# Designing a nanobody against 16 kDa phloem protein 1

Target, 16 kDa phloem protein 1 from Brassicaceae: MAVGILEVSLISGKGLKRSDFLGKIDPYVEIQYKGQTRKSSVAKEDGGRNPTWNDKLKWRAEFPGSGADYKLIVKVMDHDTFSSDDFIGEATVHVKELLEMGVEKGTAELRPTKYNIVDSDLSFVGELLIGVSYSLLQDRGMDGEQFGGWKHSQVD

Starting nanobody, numbered sequentially along the chain: QVQLVESGGGLVQAGGSLRLSCAASGLTLSEFANGWFRQAPGKEREFVAAILPSGSTYYADSVKGRFTISRDNSKNTQYLQMNSLKPEDTAVYYCAAISESAYSLSGENAYWGQGTQVTVSS

This is the structural model for those sequences.
Amino acid sequence: MAVGILEVSLISGKGLKRSDFLGKIDPYVEIQYKGQTRKSSVAKEDGGRNPTWNDKLKWRAEFPGSGADYKLIVKVMDHDTFSSDDFIGEATVHVKELLEMGVEKGTAELRPTKYNIVDSDLSFVGELLIGVSYSLLQDRGMDGEQFGGWKHSQVD
Amino acid sequence: QVQLVESGGGLVQAGGSLRLSCAASGLTLSEFANGWFRQAPGKEREFVAAILPSGSTYYADSVKGRFTISRDNSKNTQYLQMNSLKPEDTAVYYCAAISESAYSLSGENAYWGQGTQVTVSS
Repeated sequence: MAVGILEVSLISGKGLKRSDFLGKIDPYVEIQYKGQTRKSSVAKEDGGRNPTWNDKLKWRAEFPGSGADYKLIVKVMDHDTFSSDDFIGEATVHVKELLEMGVEKGTAELRPTKYNIVDSDLSFVGELLIGVSYSLLQDRGMDGEQFGGWKHSQVD
Repeated sequence: QVQLVESGGGLVQAGGSLRLSCAASGLTLSEFANGWFRQAPGKEREFVAAILPSGSTYYADSVKGRFTISRDNSKNTQYLQMNSLKPEDTAVYYCAAISESAYSLSGENAYWGQGTQVTVSS
């Protein structure tokens, strides 16, 4: 079993809509991976139909992990100040092959790609631009403790 | 080759029950948004029920409380349990699998079955 960081780059949305609503939306995204949920910022500009988030969301990911499914469940929500937030739509990003490559090579990525957003009646209600990366964590117990100006201390 | 095959349709008296099945080959259903649509003679095709990859389920108002969608991943099959059937439920029922991913090999966003007839007599 290997452990690493699964990172989602939530870049933007396009053509987001609620079919029952003509007004402004304030979209944000919830992403779930193996029962763990992360939320993006809320986009508030220009009616919210074509948001730009440029958010990064991270999970600690084991491979092999629990269960057989390796997918990111991506839910687009409309934030409402006066009532509960409304569901806009859902997309799925499959990451099993990304994790396999990342464990083998230490890092792997899926370049930013468009994903269709599906509403509760299975209609398409926009798209998201999402990139995904994986970085394998080093084993800390036996050989990784040599610091003091050597090159392994580089971090963004 | 992707195929969706519906079964379980037929003639039933009002108040009765039917269970529709949709068996898939050439794709893994749990990776898709799954659902059922129906079309009565002279009417447009309408949404009936959905089960998303998240496991969330949704229903048209006309069937809420009477119909239940489910999925058995070990059999790569989705089901529509239809209870308390009414004559207005008479239609051809179609299952669907909707791709949300950019990684579909065929480039298709949706796969459809050929349909199964459900007829509810009064």

All structures and binding effects here come from computation, not from measurement.

Trial 1. S56V and Y58N in the binder's CDR2 gave a design predicted to bind better than the start. Ser56 had only grazed target Lys75, whereas valine settled against target Phe87, a natural nonpolar partner. Tyr58 had rested on target Ser120. Asparagine kept that contact and added hydrogen bonds to the Ser120 backbone and to target Asp121. Either swap may have helped, and the pair became the current lead.

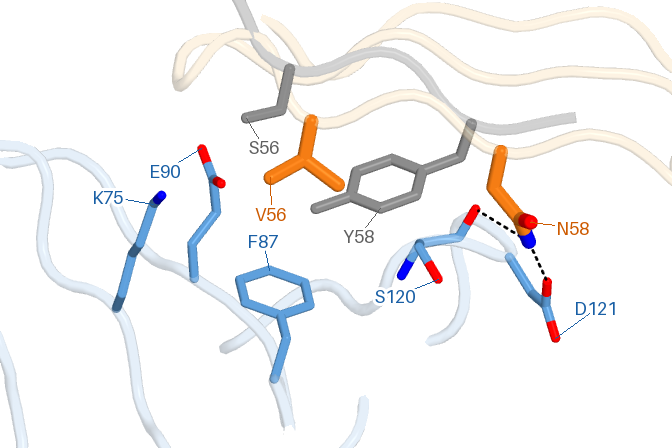
Y58N and S56V near target Lys75, Phe87, Glu90, Ser120 and Asp121, with old side chains in gray, new ones in orange and target residues in blue. Only one of the repeated predictions is pictured each time, with dashes for its possible hydrogen bonds; the discussion ignores those that don't recur across predictions.

Trial 2. Next came N58Y and I98V, which sharply worsened predicted binding. Asn58 had hydrogen-bonded to the target's Ser120–Asp121 loop, and Ile98 in CDR3 had lain against target Val118, Leu122 and Phe124. The variant could not be placed reliably, so its contacts were unknown. Removing the amide and shortening a hydrophobic side chain could both have been costly.

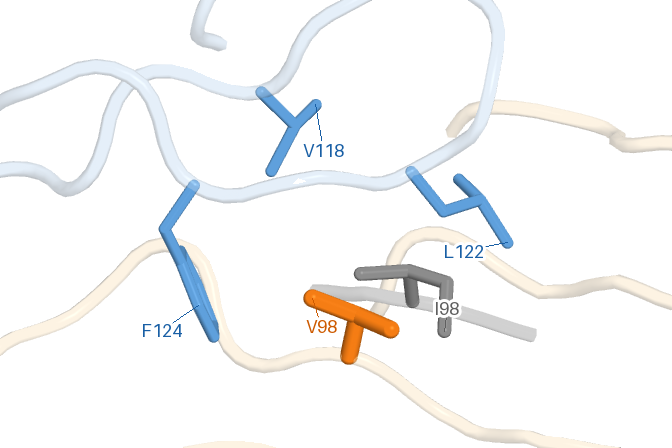
I98V beside target Val118, Leu122 and Phe124.

Trial 3. The binder was changed by E100I in CDR3, and a large predicted impairment followed. Glu100 had sat close to the like charge of target Glu90, but its side chain had also hydrogen-bonded to target Thr92. Isoleucine kept the backbone pairing with Thr92 and the surrounding contacts, yet could not form the side-chain bond. Binder Asn58 also lost its bond to target Asp121. A polar group here apparently mattered more than relief from repulsion.

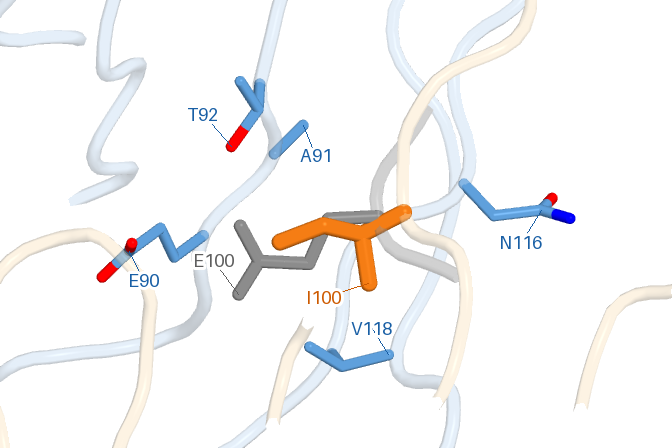
E100I among target Glu90, Ala91, Thr92, Asn116 and Val118.

Trial 4. L52A in CDR2 and S99V in CDR3 made what was likely a far poorer binder than the current lead. Leu52 had touched target Phe87, Glu90 and Ser120, while Ser99 had only skimmed target Val118 and Phe124. No dependable complex emerged. Alanine may have left a gap, although the branched valine could also have disturbed CDR3.

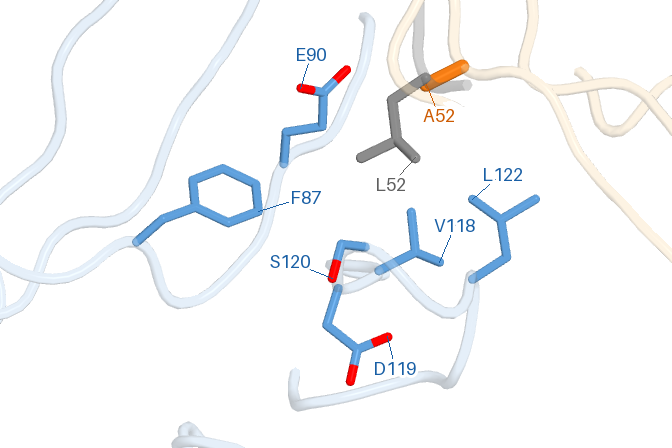
L52A facing target Phe87, Glu90, Val118, Asp119, Ser120 and Leu122.

Trial 5. The pairing of A33H in CDR1 with L52E was predicted to weaken binding severely. Ala33 had sat at the fringe of target Val118 and Leu122, perhaps with little room for a ring. Glutamate at 52 would have brought a negative charge toward target Glu90 and Phe87, where leucine had been. Both explanations were tentative, since the variant's position on the target was uncertain.

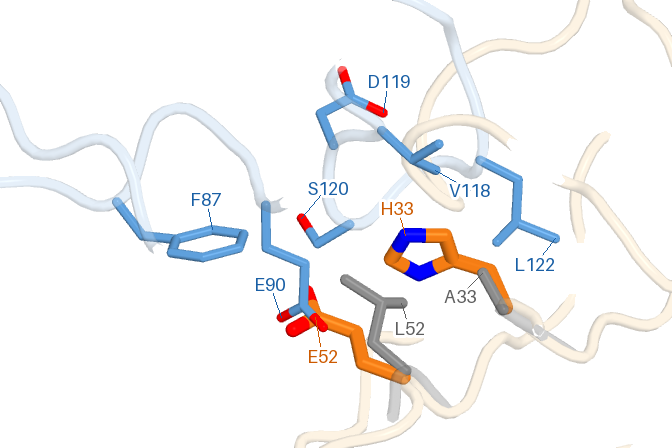
L52E and A33H, with the variant laid onto the earlier design's pose, near target Phe87, Glu90, Val118, Asp119, Ser120 and Leu122.

Trial 6. The binder received S104G in CDR3, and predicted binding declined. Neither serine nor glycine held a steady contact with the target, so direct contacts did not explain the result. Backbone hydrogen bonds rearranged along CDR3, and binder Ile98 left target Val118. Glycine's flexibility may have unsettled the loop.

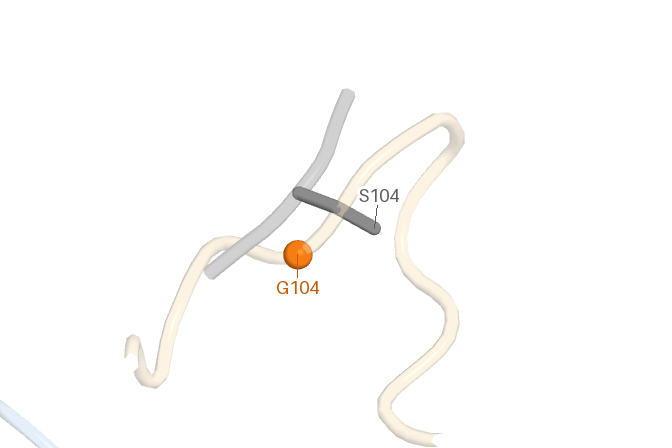
S104G, with no target residue near enough to be drawn.

Trial 7. G35R in CDR1 and P53F in CDR2 yielded a much poorer predicted binder. Both original residues had made only glancing contact. Arginine now reached target Leu122, and phenylalanine met target Lys71, Glu90 and Thr92. However, the nanobody shifted, parting its framework Phe37 and Phe47 from target Leu122 and Asp121. The added bulk probably bought new contacts at the expense of the overall fit.

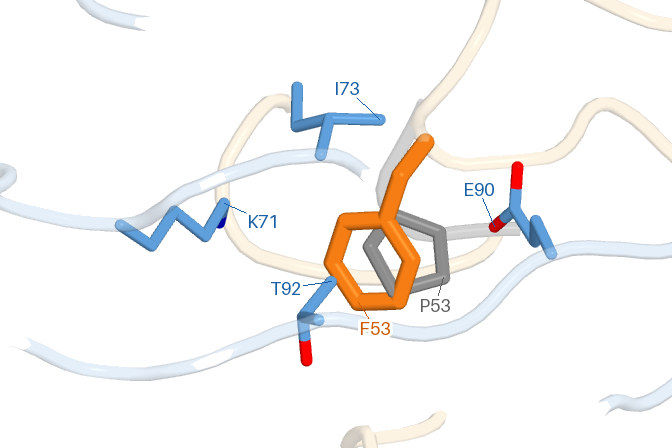
P53F beside target Lys71, Ile73, Glu90 and Thr92.

Trial 8. N58L, tried alone, greatly worsened predicted binding and left no trustworthy arrangement of the complex. Leucine is close to asparagine in size but cannot supply its hydrogen bonds to target Ser120 and Asp121. This isolated swap suggested that the polar amide was what suited this loop.

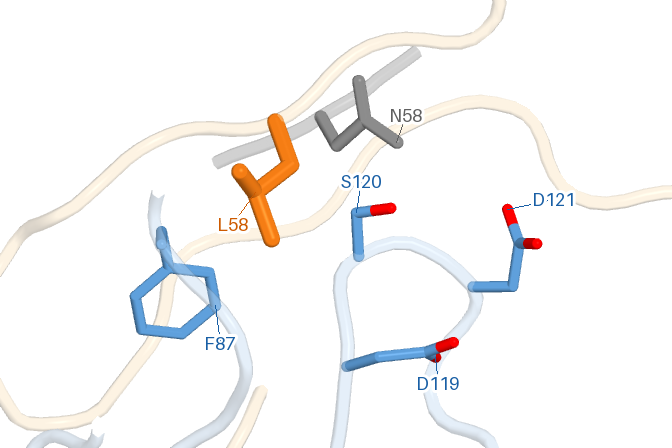
N58L near target Phe87, Asp119, Ser120 and Asp121.

Trial 9. The binder was altered by S30D in CDR1 and N109G in CDR3, which impaired predicted binding. Ser30 had hardly met target Lys71. Aspartate formed a salt bridge with it, but also approached the negative target Asp69. Glycine gave up the contact between Asn109 and target Phe124, and binder Ile98 slipped off target Val118 and Leu122. The salt bridge was apparently not enough to offset these costs.

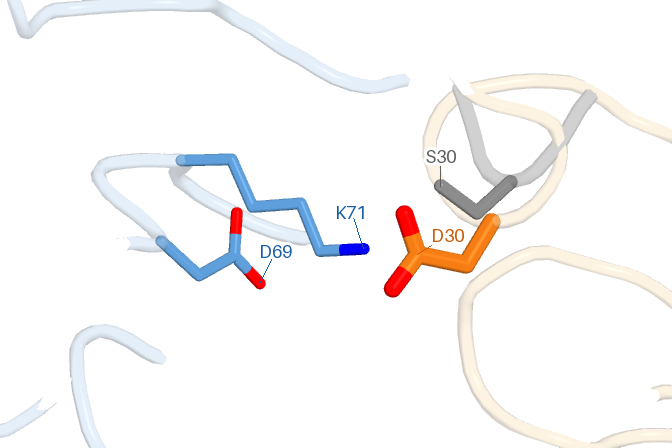
S30D near target Asp69 and Lys71.

Trial 10. E31K in CDR1 gave a likely poorer binder than the current lead. Glutamate and lysine both leaned on target His94, so the local contacts offered little explanation for the effect of reversing the charge. Farther away, binder Val56 lost touch with target Phe87.

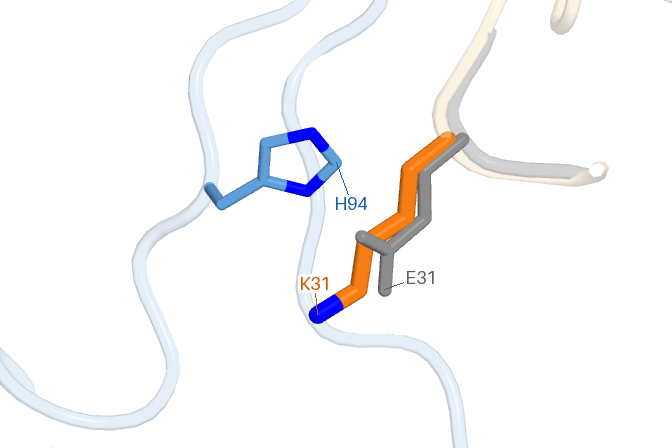
E31K next to target His94.

Trial 11. Then came Y103T in CDR3, which improved predicted binding. Tyr103 had made no lasting contact with the target, whereas Thr103 formed a backbone-to-backbone hydrogen bond with target Lys114. Because this bond used the main chain, the smaller, β-branched residue probably helped by letting the loop lie along the target strand. This design became the current lead.

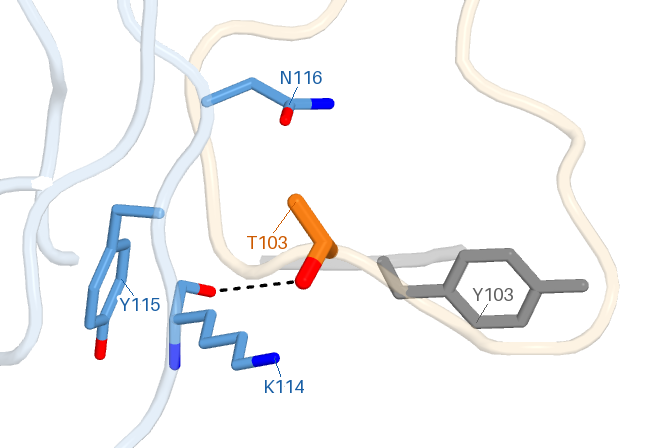
Y103T alongside target Lys114, Tyr115 and Asn116.

Trial 12. The binder was changed by L52V and I98V, and predicted binding fell steeply. Val52 still touched target Glu90 but no longer reached Phe87 or Ser120. Val98 kept isoleucine's partners, target Val118, Leu122 and Phe124, while binder Thr103 lost its bond to target Lys114. The contacts pointed more toward the shortening at 52, though the swaps were not separated.

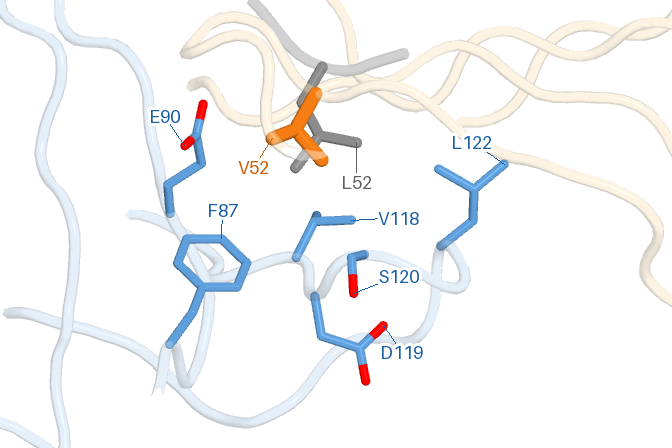
L52V facing target Phe87, Glu90, Val118, Asp119, Ser120 and Leu122.

Trial 13. A50P and N58A in CDR2 produced what was likely a much weaker binder, with no reliable placement on the target. Ala50 had nestled against target Leu122, and proline may have distorted the binder strand there. Alanine at 58 could not reproduce asparagine's hydrogen bonds to target Ser120 and Asp121.

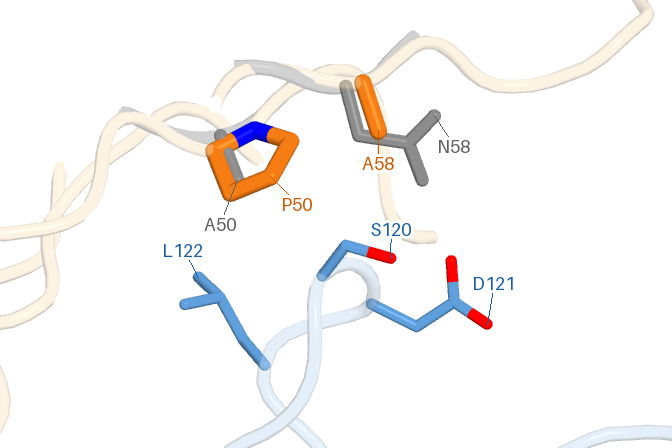
A50P and N58A near target Ser120, Asp121 and Leu122.

Trial 14. L52F in CDR2, together with E108R in CDR3, strengthened predicted binding. Phenylalanine retained leucine's contacts with target Phe87, Glu90 and Ser120 and extended to Val118 and Leu122, apparently filling the space more fully. Glu108 had lacked a steady partner, but arginine lay against target Phe124. Binder Ala102 also gained a backbone bond with target Asn116. The credit could not be divided, and both swaps entered the current lead.

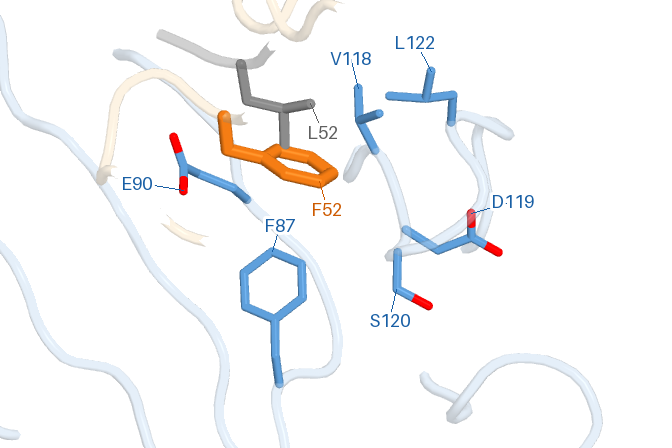
L52F among target Phe87, Glu90, Val118, Asp119, Ser120 and Leu122.

Trial 15. The binder took E100H and S101N in CDR3, with no net effect on predicted binding. Unlike isoleucine earlier, histidine preserved the side-chain hydrogen bond to target Thr92, and it replaced the repulsion from target Glu90 with another hydrogen bond. Asn101 rested on target Thr92 and His94, which serine had only brushed. Position 100 thus seemed to need polarity more than negative charge. The current lead was kept.

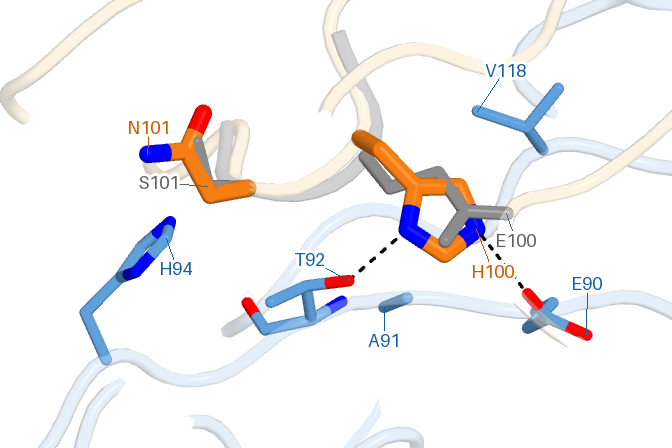
E100H and S101N near target Glu90, Ala91, Thr92, His94 and Val118.

Trial 16. S54H in CDR2 and A102E in CDR3 gave a far poorer predicted binder than the current lead. Ser54 had bonded to target Glu90 through both side-chain and backbone interactions. Histidine lost the backbone one and met target Ile73. Glu102 paired with the backbone of target Lys114, giving up alanine's contacts with target Asn116 and Phe124. Binder Phe52 and Val56 both left target Phe87, suggesting that the larger residues had displaced the loops.

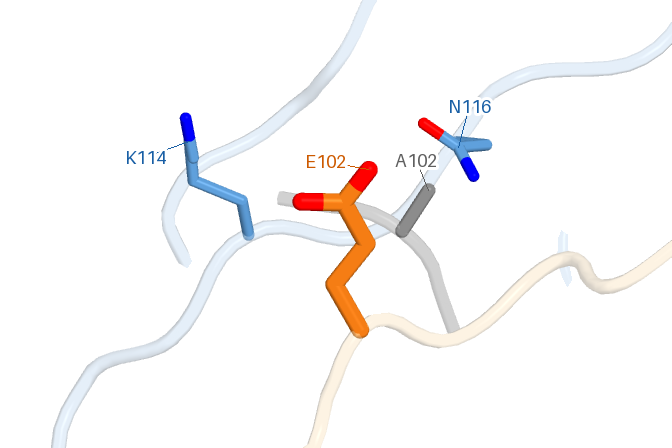
A102E near target Lys114 and Asn116, with the old binder laid onto the new pose.

Trial 17. The combination of S54V and S104L was expected to worsen binding greatly. Val54 touched target Ile73 but lost serine's hydrogen bonds to target Glu90. In the current lead, Ser104 had come to pair with the backbone of target Lys114, and leucine made no stable contact. Binder Phe52 and Val56 again left target Phe87. Either small polar residue may have been holding its loop in place.

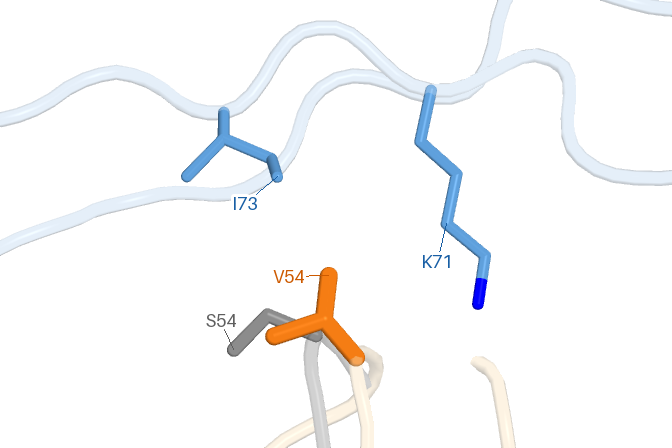
S54V near target Lys71 and Ile73, with the old binder laid onto the new pose.

Trial 18. The binder was again changed by N58Y and I98V, now on the newer lead, and a large predicted impairment followed. This time the contacts could be read. Tyr58 rested on target Ser120 without asparagine's hydrogen bonds, while Val98 still met target Val118, Leu122 and Phe124. Together with N58L, this implicated the lost amide, although a cost from I98V could not be excluded.

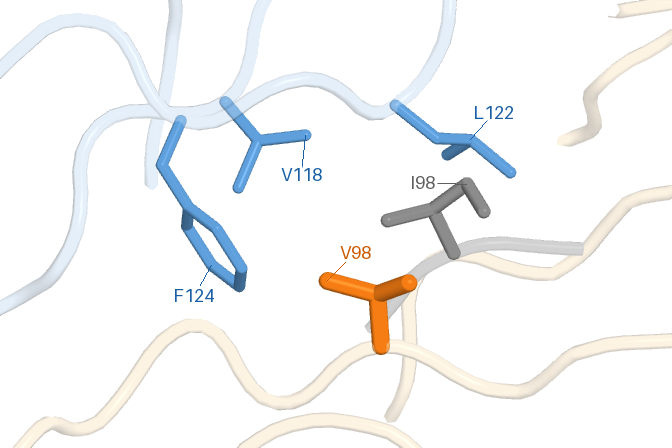
I98V against target Val118, Leu122 and Phe124.

The best design overall came from trial 14 and carried L52F, S56V, Y58N, Y103T and E108R. It was predicted to bind far better than the start, with a confidently modelled interface.

Final nanobody: QVQLVESGGGLVQAGGSLRLSCAASGLTLSEFANGWFRQAPGKEREFVAAIFPSGVTNYADSVKGRFTISRDNSKNTQYLQMNSLKPEDTAVYYCAAISESATSLSGRNAYWGQGTQVTVSS

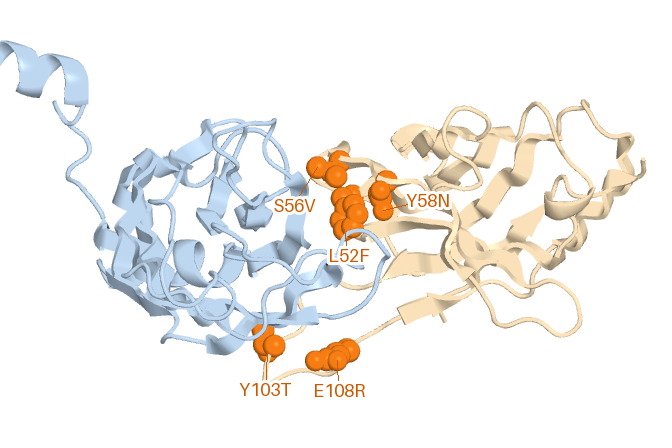
The whole final complex, with the target in pale blue, the binder in pale orange and side chains that differ from the start as orange spheres.

For this target, the predictions favored hydrophobic cover over Phe87, Val118, Leu122 and Phe124. The binder supplied it with a large aromatic residue at 52, Val56 and Ile98, supported by Phe37, Phe47 and Ala50, with Arg108 lying against target Phe124. They also favored well-placed polar groups: asparagine at binder position 58 for target Ser120 and Asp121, serine at 54 for target Glu90, and a hydrogen-bonding residue at 100 for target Thr92. Small residues at binder positions 102 to 104 suited backbone pairing with the target strand around Lys114 and Asn116.

The clearest changes to avoid were nonpolar replacements at binder positions 58 and 100, followed by lysine at 31 and glycine at 104. Paired swaps also argued, less directly, against shrinking or charging position 52, shortening 98, and adding bulk at 33, 35, 53, 54 or 102. Throughout, a new contact counted for little in the predictions when it came with the loss of the fit already in place.